# Fitting an antibody to a glutaredoxin surface

How does an antibody grip a surface where charged side chains, exposed backbone and greasy patches lie side by side? Each polar group it buries needs a partner to replace water, and each nonpolar patch needs a close fit. Glutaredoxin from Natranaerobius poses this problem across a helix, a loop and a neighbouring strand.

Target: MSEKVELFTTPTCPACKQVKSYLEEQGVDYVEHDISQDDEARKRMAEETGQMVVPIAKIGDDYIVGFDKEEYDRLLQL

Starting antibody Fv: VH: QVQLQQSGAELVRPGTSVKVSCKASGYDLTDYGLEWIKQRPGQGLEWIGVIFPMVDYTNYNEKFRVKATLTADKSSSTAYMQLSSLTSDDSAVYFCARELGDYWGQGTLVTVSA VL: DIVMTQAAPSVPVTPGESVSISCRSSKSVEDRRGYFDLFWFLQRPGQSPQVLIYRISNRYSGVPDRFSGSGSGTAFTLRISRVEAEDVGVYYCMQRYRASRTFGSGTRLEIK

Co-folded model of the target and the binder:
Amino acid sequence: MSEKVELFTTPTCPACKQVKSYLEEQGVDYVEHDISQDDEARKRMAEETGQMVVPIAKIGDDYIVGFDKEEYDRLLQL
Amino acid sequence: QVQLQQSGAELVRPGTSVKVSCKASGYDLTDYGLEWIKQRPGQGLEWIGVIFPMVDYTNYNEKFRVKATLTADKSSSTAYMQLSSLTSDDSAVYFCARELGDYWGQGTLVTVSA
Amino acid sequence: DIVMTQAAPSVPVTPGESVSISCRSSKSVEDRRGYFDLFWFLQRPGQSPQVLIYRISNRYSGVPDRFSGSGSGTAFTLRISRVEAEDVGVYYCMQRYRASRTFGSGTRLEIK
């Protein structure tokens, strides 16, 4: 696994906790962006995805919205 | 419970400007992007642009970049679209909509007449 | 810029039958960089549009399961099974790509 994994989250988002738990269980490293506190991450999210709804993962050039386990498995070869 | 309430119909002269409002209730205006859409009589939907009030970020359809200006007032939970240098081609119904398209305003008729 | 094409301006249907409405993007979902999303909307006469489908195939809450979306690459389809009289109106696809949105030209569903 060589792709950079970035997560856009908020602290109170239940689906965000599901994503983090799954990735940690699978031993996948990720960089978390808390959009409730990080203005640059919020703006980047609006520009790159056109929405303010979390969780969103960026894996290489691909995006996953919500906890879509099948997409995580596919893109991370799990 | 989520509602987008738009300002009333406008009858305006060519060459002037008009400002349409869209007041959000039942949610925090800053939590979502807000879209503006044009529909001429008997015609399809045409996207004008989106504003993200939290980050003061706006993106426009290139066709409307000079024509339209999108703003928002967080304290009144109201978004605005100003149309400038009006011509008869600007006569249309204008909608605001929340970024998922799940809630739409009722539309504002703008009529540009000499 | 992305262009969304709905080649059929209208589609006739007999109530109770099924119909498919097509939408084509000028850019393949596999060729894009950034988040891509595909919506279907219905606008009934005299009303604001309402969302039916998001992310190609996901029904919005409250939308009957006789509406289904599918597609990949550049081609997308809305299927309506067991068409009812209340389904009459204009159907629009819309592509969301990053902070940009593009509507298709619309397809009017008509009762024969």
């Amino acid at each position: 696994m060589s792709e950079k994994v970035e997560l856009f989250t908020t602290p109170t988002c239940p689906a965000c906790k599901q994503v983090k738990s799954y990735l940690e269980e699978q031993g996948v490293d990720y960089v978390e962006h808390d959009i409730s506190q990080d203005d640059e991450a919020r703006k980047r999210m609006a520009e790159e995805t056109g929405q303010m709804v979390v969780p969103i993962a960026k894996i290489g050039d691909d995006y996953i919205v919500g906890f879509d386990k099948e997409e995580y498995d596919r893109l991370l070869q799990l | 419970q989520v509602q987008l309430q738009q300002s009333g119909a406008e009858l305006v002269r060519p060459g002037t400007s008009v400002k349409v409002s869209c007041k959000a209730s039942g949610y925090d205006l800053t939590d979502y992007g807000l879209e503006w859409i044009k529909q001429r009589p008997g015609q399809g939907l045409e996207w004008i642009g989106v504003i993200f009030p939290m980050v003061d970020y706006t993106n426009y359809n290139e066709k409307f970049r000079v024509k339209a200006t999108l703003t928002a007032d967080k304290s009144s939970s109201t978004a605005y679209m100003q149309l400038s240098s009006l011509t008869s081609d600007d006569s249309a119904v204008y909608f605001c909509a929340r970024e998922l398209g799940d809630y739409w305003g009722q539309g504002t008729l703008v009529t540009v007449s000499a | 810029d992305i262009v969304m094409t709905q080649a059929a301006p209208s589609v006739p249907v007999t109530p109770g039958e099924s119909v498919s409405i097509s939408c084509r993007s000028s850019k393949s979902v596999e060729d894009r960089r950034g988040y891509f999303d595909l919506f279907w909307f219905l606008q009934r006469p005299g009303q604001s549009p309402q969302v039916l489908i998001y992310r190609i195939s996901n029904r919005y809450s409250g939308v009957p399961d006789r509406f289904s979306g599918s597609g990949s690459g550049t081609a997308f389809t809305l299927r309506i099974s067991r068409v009812e009289a209340e389904d009459v109106g204009v159907y629009y696809c819309m592509q969301r790509y990053r902070a940009s949105r593009t509507f298709g030209s619309g397809t009017r569903l008509e009762i024969k």

All structures and outcomes here are computed predictions, judged at the interface, and none is a measurement. H: and L: mark the antibody's heavy and light chains, each numbered sequentially, while residues without a prefix belong to the target. Each mutant is built on the best design so far and compared with it.

## The central loop and its rim

Q: H:Y57 rests on A46 and E47, L:R33 has no steady contact, and L:A99 grazes A46, E47 and G50. Is H:Y57N + L:R33Y + L:A99G predicted to bind more strongly, more weakly or the same?

A: Far more weakly, with no reliable placement on the target. Losing the ring against the helix may matter, but three mutations share the blame.

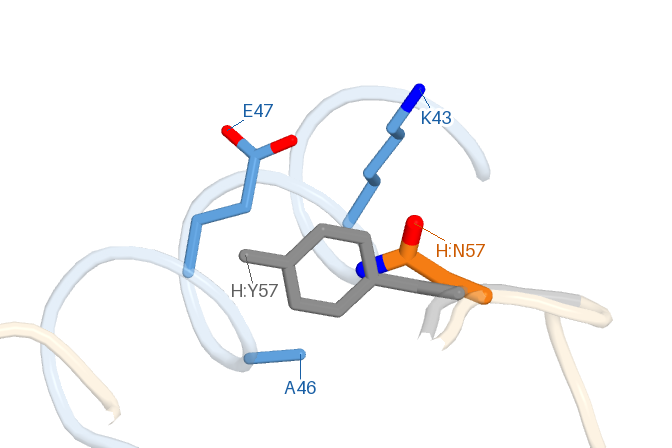
H:Y57N is laid onto the earlier pose near K43, A46 and E47, with the old side chain gray, the new one orange and target residues blue. Only one of the repeated predictions is pictured each time, with dashes for its possible hydrogen bonds; some don't hold up in repeat predictions, and the text doesn't count them.

Q: L:R96 hydrogen-bonds to the G50 backbone and to Q51, against which it also packs. True or false: L:R96Q would boost predicted affinity.

A: True, it goes up, and the mutation is carried forward. Glutamine trades those contacts for a hydrogen bond to the T49 backbone. A shorter, neutral side chain may be easier to bury against this loop.

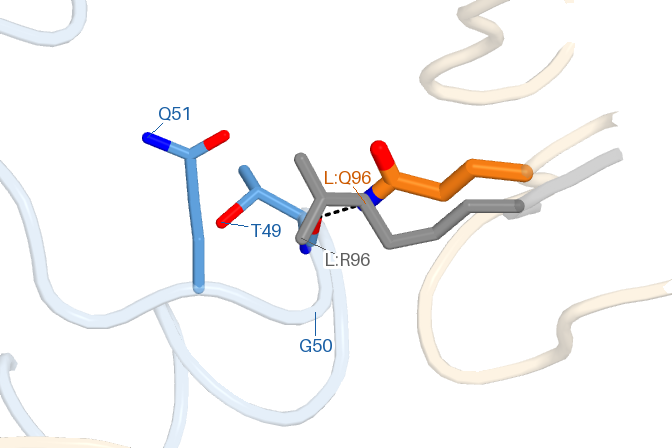
L:R96Q is shown with T49, G50 and Q51.

Q: H:L100 brushes G50 and Q51. Is H:L100E a weaker or stronger partner for the target?

A: Weaker, the prediction suggests. Glutamate only grazes Q51, although L:Y35 gains a hydrogen bond to that residue. An unpaired negative charge beside H:E99 is probably costly.

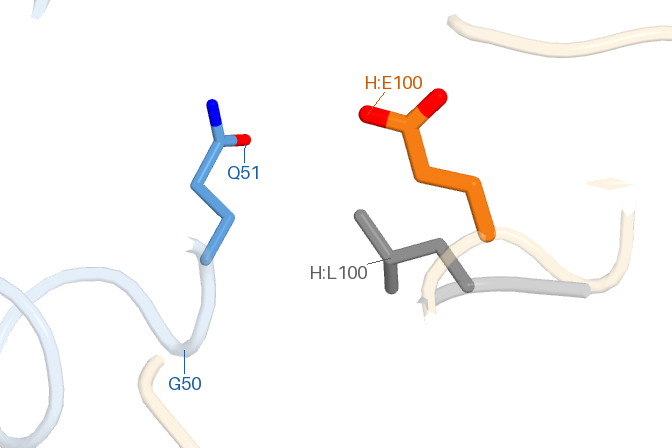
H:L100E is shown with G50 and Q51.

Q: L:R32 forms a salt bridge with D62. Where does L:R32F belong: stronger binder, weaker binder or no change?

A: Essentially no predicted change, so arginine stays. Phenylalanine finds no lasting contact, L:Y35 gains a hydrogen bond to Q51, and L:R101 stops packing against G50. The salt bridge may be worth little, as exposed ones often are.

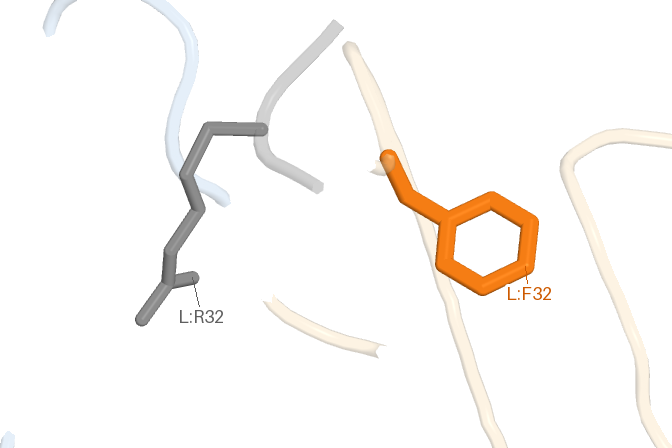
L:R32F is shown with the old binder laid onto the new pose and no target residue near enough to draw.

## The helix face and its surroundings

Q: H:Y57 lies against A46 and E47, while L:G34 skims D61 and Y63. True or false: H:Y57K + L:G34R would raise affinity.

A: False; predicted affinity falls steeply, and no convincing complex forms. Lysine might seem suited to E47, but it lacks a flat packing face, and arginine may not fit where glycine sits. Either could be responsible.

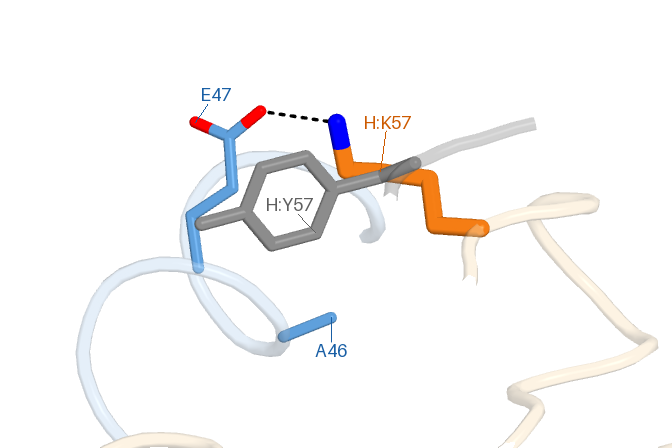
H:Y57K is shown with A46 and E47.

Q: L:R98 leans on E48, next to the A46 and E47 patch under H:Y57. Does H:Y57K + L:R98L make a weaker or stronger partner?

A: A much weaker one in the model, again without a dependable pose. Suspicion grows around the shared H:Y57K, though neither mutant isolates it.

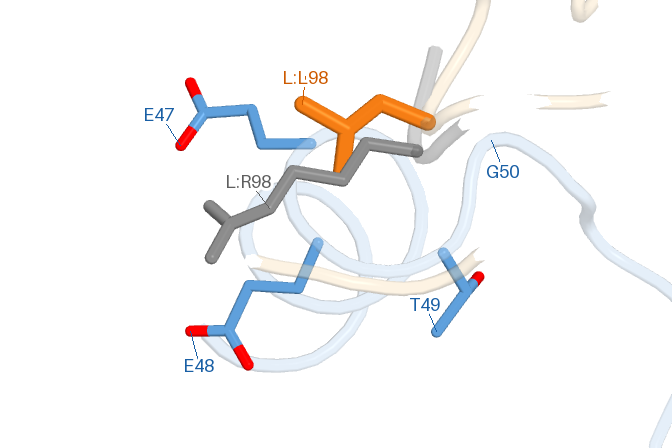
L:R98L is shown with E47, E48, T49 and G50.

Q: H:F52 covers A46, G50, Q51 and M52, and H:Y57 covers A46 and E47. How would you sort H:F52I + H:Y57F: stronger, weaker or unchanged?

A: Predicted binding is far weaker, and the binder's position is uncertain. Branched isoleucine may fill the space of a flat ring poorly, or the tyrosine hydroxyl may matter more than its contacts suggest.

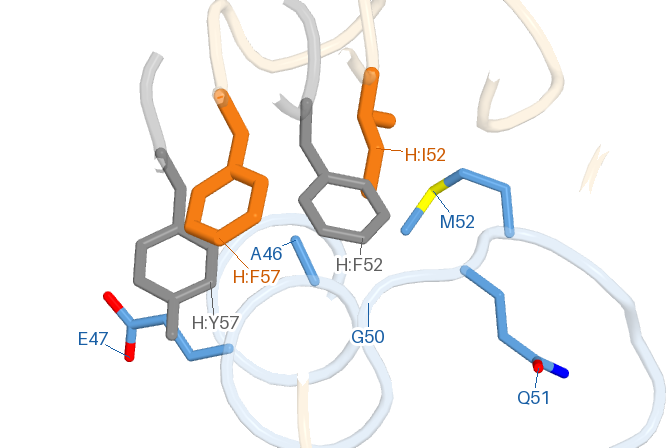
H:F52I + H:Y57F is shown with A46, E47, G50, Q51 and M52.

Q: H:F52 sits on A46, G50, Q51 and M52, H:V55 on R42 and K43, and L:R98 on E48. True or false: H:F52M + H:V55Y + L:R98Q would improve affinity.

A: False; computed affinity drops sharply, leaving no trustworthy contacts to read. Reshaping three packing residues at once plausibly spoils the fit along the helix.

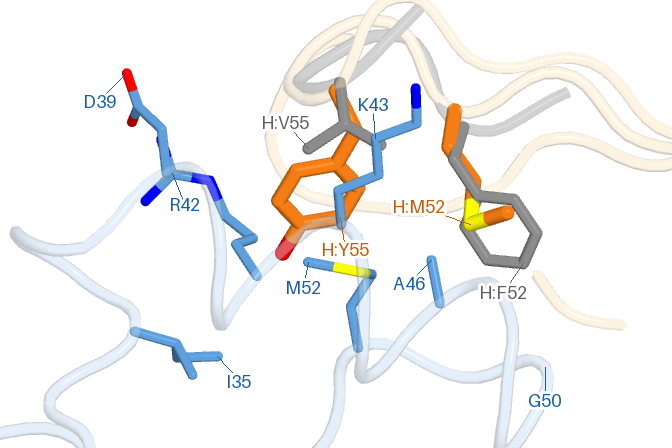
H:F52M + H:V55Y is laid onto the earlier pose near R42, K43, A46, G50 and M52.

Q: L:R32 still pairs with D62. Is L:R32H a weaker or stronger partner?

A: Apparently neither, by prediction, and it is not kept. Histidine makes no steady contact. Two different replacements now suggest that this salt bridge is dispensable.

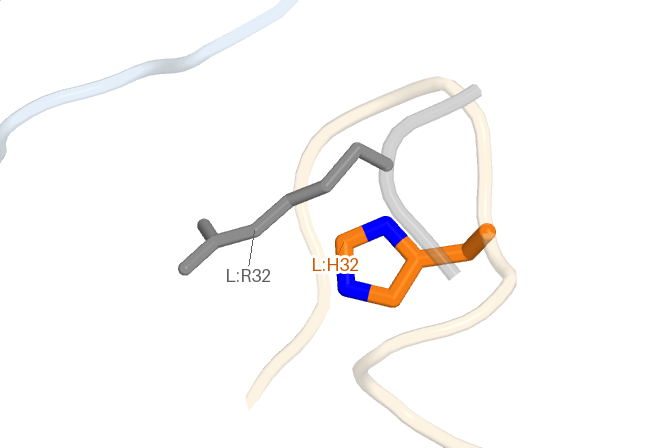
L:R32H is shown with the old binder laid onto the new pose and no target residue within drawing range.

Q: H:Y57 touches both A46 and E47. Does H:Y57H alone give a stronger binder, a weaker binder or no change?

A: A weaker predicted binder. Histidine keeps E47 but loses A46, and L:R101 no longer packs against G50. The smaller, more polar ring seems to cover the helix less well than tyrosine.

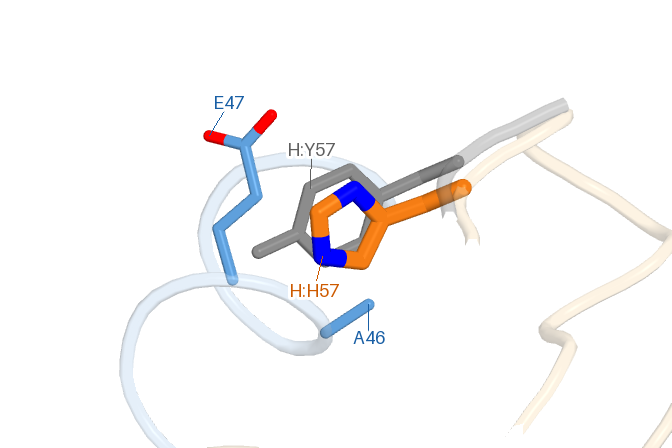
H:Y57H is shown with A46 and E47.

## Around Q51 and M52

Q: H:E99 packs against Q51 and M52 and hydrogen-bonds to the M52 backbone, while H:F52 contacts A46, G50, Q51 and M52. True or false: H:F52L + H:E99Y would strengthen binding.

A: False; modelled affinity goes down. Leucine keeps all but Q51, and tyrosine packs against and hydrogen-bonds to Q51 but lets go of M52. H:M54 picks up M52, while H:V55 loses K43 and H:F52's neighbour across the loop, L:R101, loses its G50 packing. The new contacts probably fail to repay the lost packing and backbone bond.

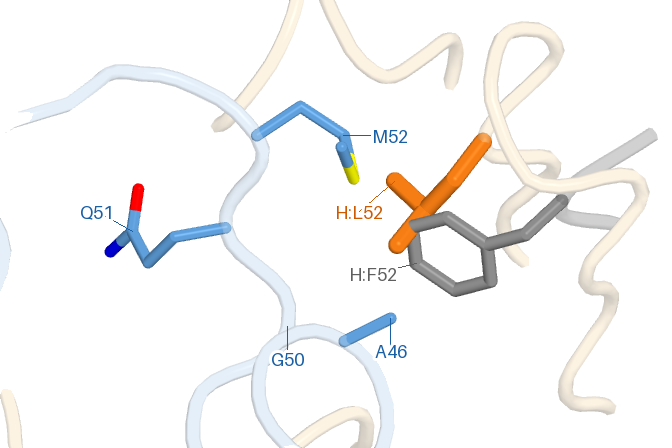
H:F52L is shown with A46, G50, Q51 and M52.

Q: H:E99 holds the M52 backbone and lies against Q51 and M52. Is H:E99F alone a weaker or stronger partner?

A: Far weaker, it appears from the prediction, which settles on no credible pose. Phenylalanine cannot take over the hydrogen bond, and its bulk may crowd the loop.

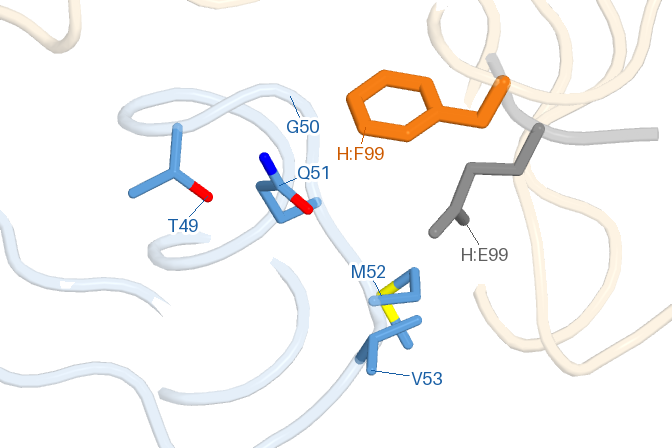
H:E99F is shown with T49, G50, Q51, M52 and V53.

Q: H:G33 just reaches M52, while L:R55 hydrogen-bonds to the V65 backbone and forms a salt bridge with D68. Which bin fits H:G33F + L:R55N: stronger, weaker or no change?

A: Much weaker, as computed, with no well-defined complex. Asparagine is probably too short to replace arginine's links, and a ring in place of glycine may clash. The two effects cannot be separated.

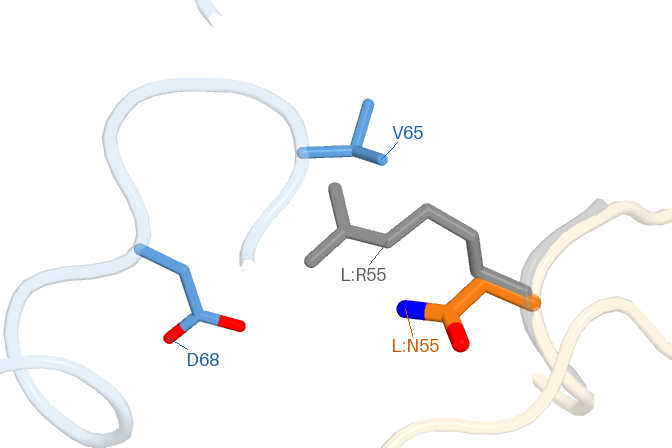
L:R55N is laid onto the earlier pose near V65 and D68.

Q: H:E99 engages Q51 and M52, and L:R98 rests on E48. True or false: H:E99D + L:R98L would increase affinity.

A: False; predicted affinity falls a long way. Leucine still meets E48, but aspartate retains only Q51. H:L100 gains packing against Q51, and H:Y32 loses V53. Aspartate, one carbon shorter, likely cannot reach the M52 backbone, although removing arginine's charge near E48 may also hurt.

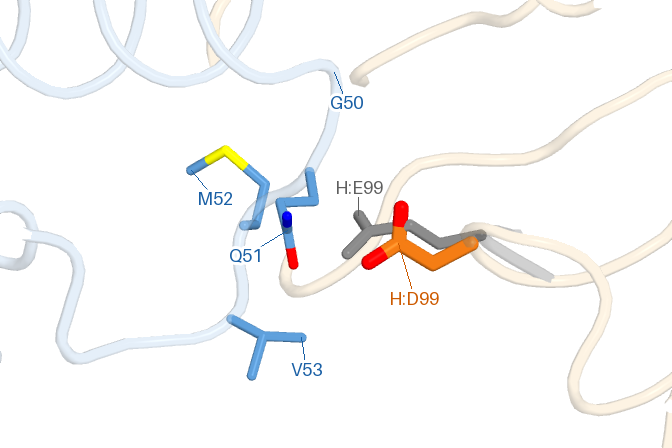
H:E99D is shown with G50, Q51, M52 and V53.

## The flanks, from R42 to the strand

Q: H:M54 leans on R42, and L:Y35 nestles among T49, Y63 and V65. Is H:M54G + L:Y35F a weaker or stronger partner?

A: Stronger, by prediction, and both mutations are carried forward. Phenylalanine keeps the same packing. Glycine hardly touches R42, which now hydrogen-bonds to the H:T30 backbone and forms a salt bridge with H:D31. Removing methionine may let R42 reach polar partners, and dropping the hydroxyl may suit a largely nonpolar patch, but neither is tested alone.

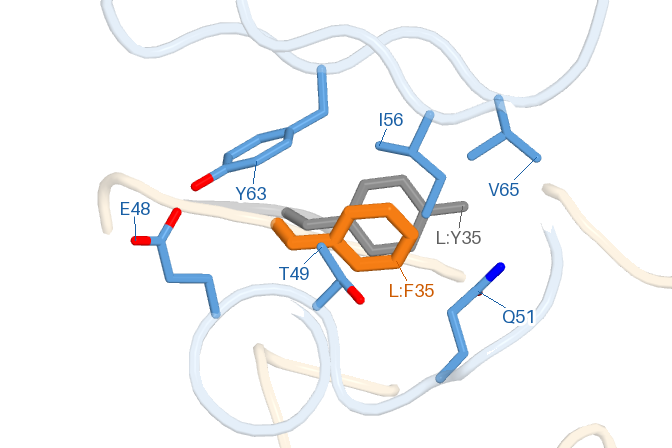
L:Y35F is shown with E48, T49, Q51, I56, Y63 and V65.

Q: H:G33 grazes M52, and L:F35 sits against T49, Y63 and V65. Does H:G33L + L:F35W count as stronger, weaker or unchanged?

A: Weaker in the model. Tryptophan keeps the same neighbours, and L:R32 gains a salt bridge with D62. Leucine packs against G50 and Q51, while H:F52 loses both and picks up R42, and H:Y32 loses V53. Leucine seems to displace a useful ring, though tryptophan's size could contribute.

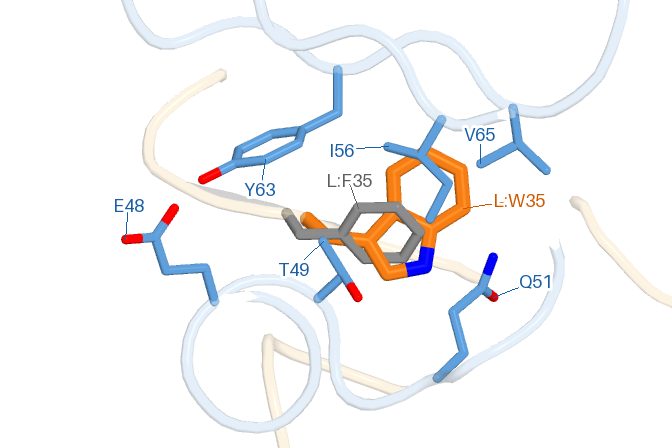
L:F35W is shown with E48, T49, Q51, I56, Y63 and V65.

Q: H:L100 now packs against Q51 and V53, L:R33 has no steady partner, and L:R101 hydrogen-bonds to the G50 backbone. True or false: H:L100Q + L:R33K + L:R101L would boost affinity.

A: True, predicted affinity rises, and all three are kept. Glutamine only brushes Q51 and leucine makes no lasting contact, but L:K33 packs against D61 and forms a salt bridge with it. L:G34 adds a backbone-to-backbone hydrogen bond with D61. This new attachment plausibly outweighs the losses, though the credit belongs to the set.

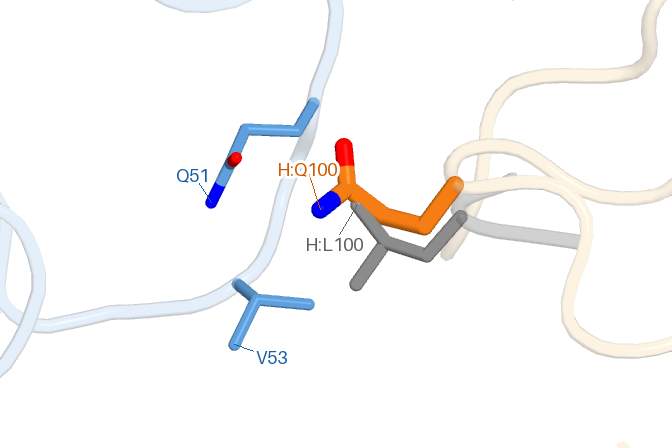
H:L100Q is shown with Q51 and V53.

## The whole interface

The best design overall carries H:M54G + H:L100Q + L:R33K + L:Y35F + L:R96Q + L:R101L. It is predicted to bind far better than the start, with a confidently modelled interface.

Final design: VH: QVQLQQSGAELVRPGTSVKVSCKASGYDLTDYGLEWIKQRPGQGLEWIGVIFPGVDYTNYNEKFRVKATLTADKSSSTAYMQLSSLTSDDSAVYFCAREQGDYWGQGTLVTVSA VL: DIVMTQAAPSVPVTPGESVSISCRSSKSVEDRKGFFDLFWFLQRPGQSPQVLIYRISNRYSGVPDRFSGSGSGTAFTLRISRVEAEDVGVYYCMQQYRASLTFGSGTRLEIK

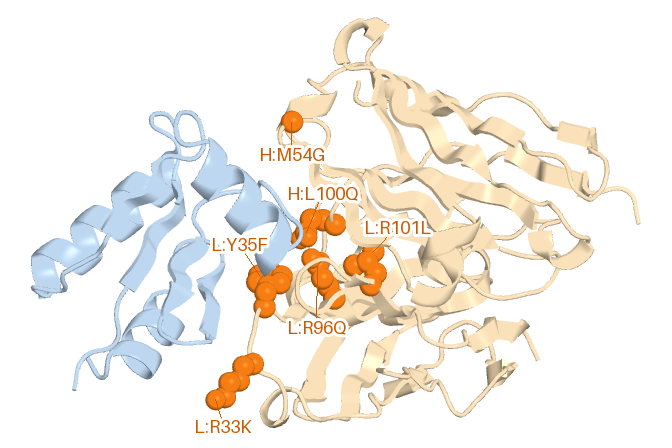
The final complex shows the target in pale blue and the binder in pale orange, with side chains that differ from the start as orange spheres.

On the helix and central loop, the predictions favor aromatic rings at H:F52 and H:Y57, with compact H:V55 against R42 and K43. Exposed target backbone calls for polar side chains of suitable reach: glutamate at H:99 for M52, neutral glutamine at L:96 for T49, and arginine at L:55 for V65.

On the flanks, with evidence only from combined mutations, they favor phenylalanine at L:35 against T49, Y63 and V65, lysine at L:33 beside D61, and glycine at H:54 to leave room around R42. L:32 tolerates both replacements tried.

The predictions argue against replacing the rings at H:52 and H:57, shortening H:E99 or making it aromatic, and placing an acid at H:100. Less certainly, they also discourage bulk at H:G33 and L:G34.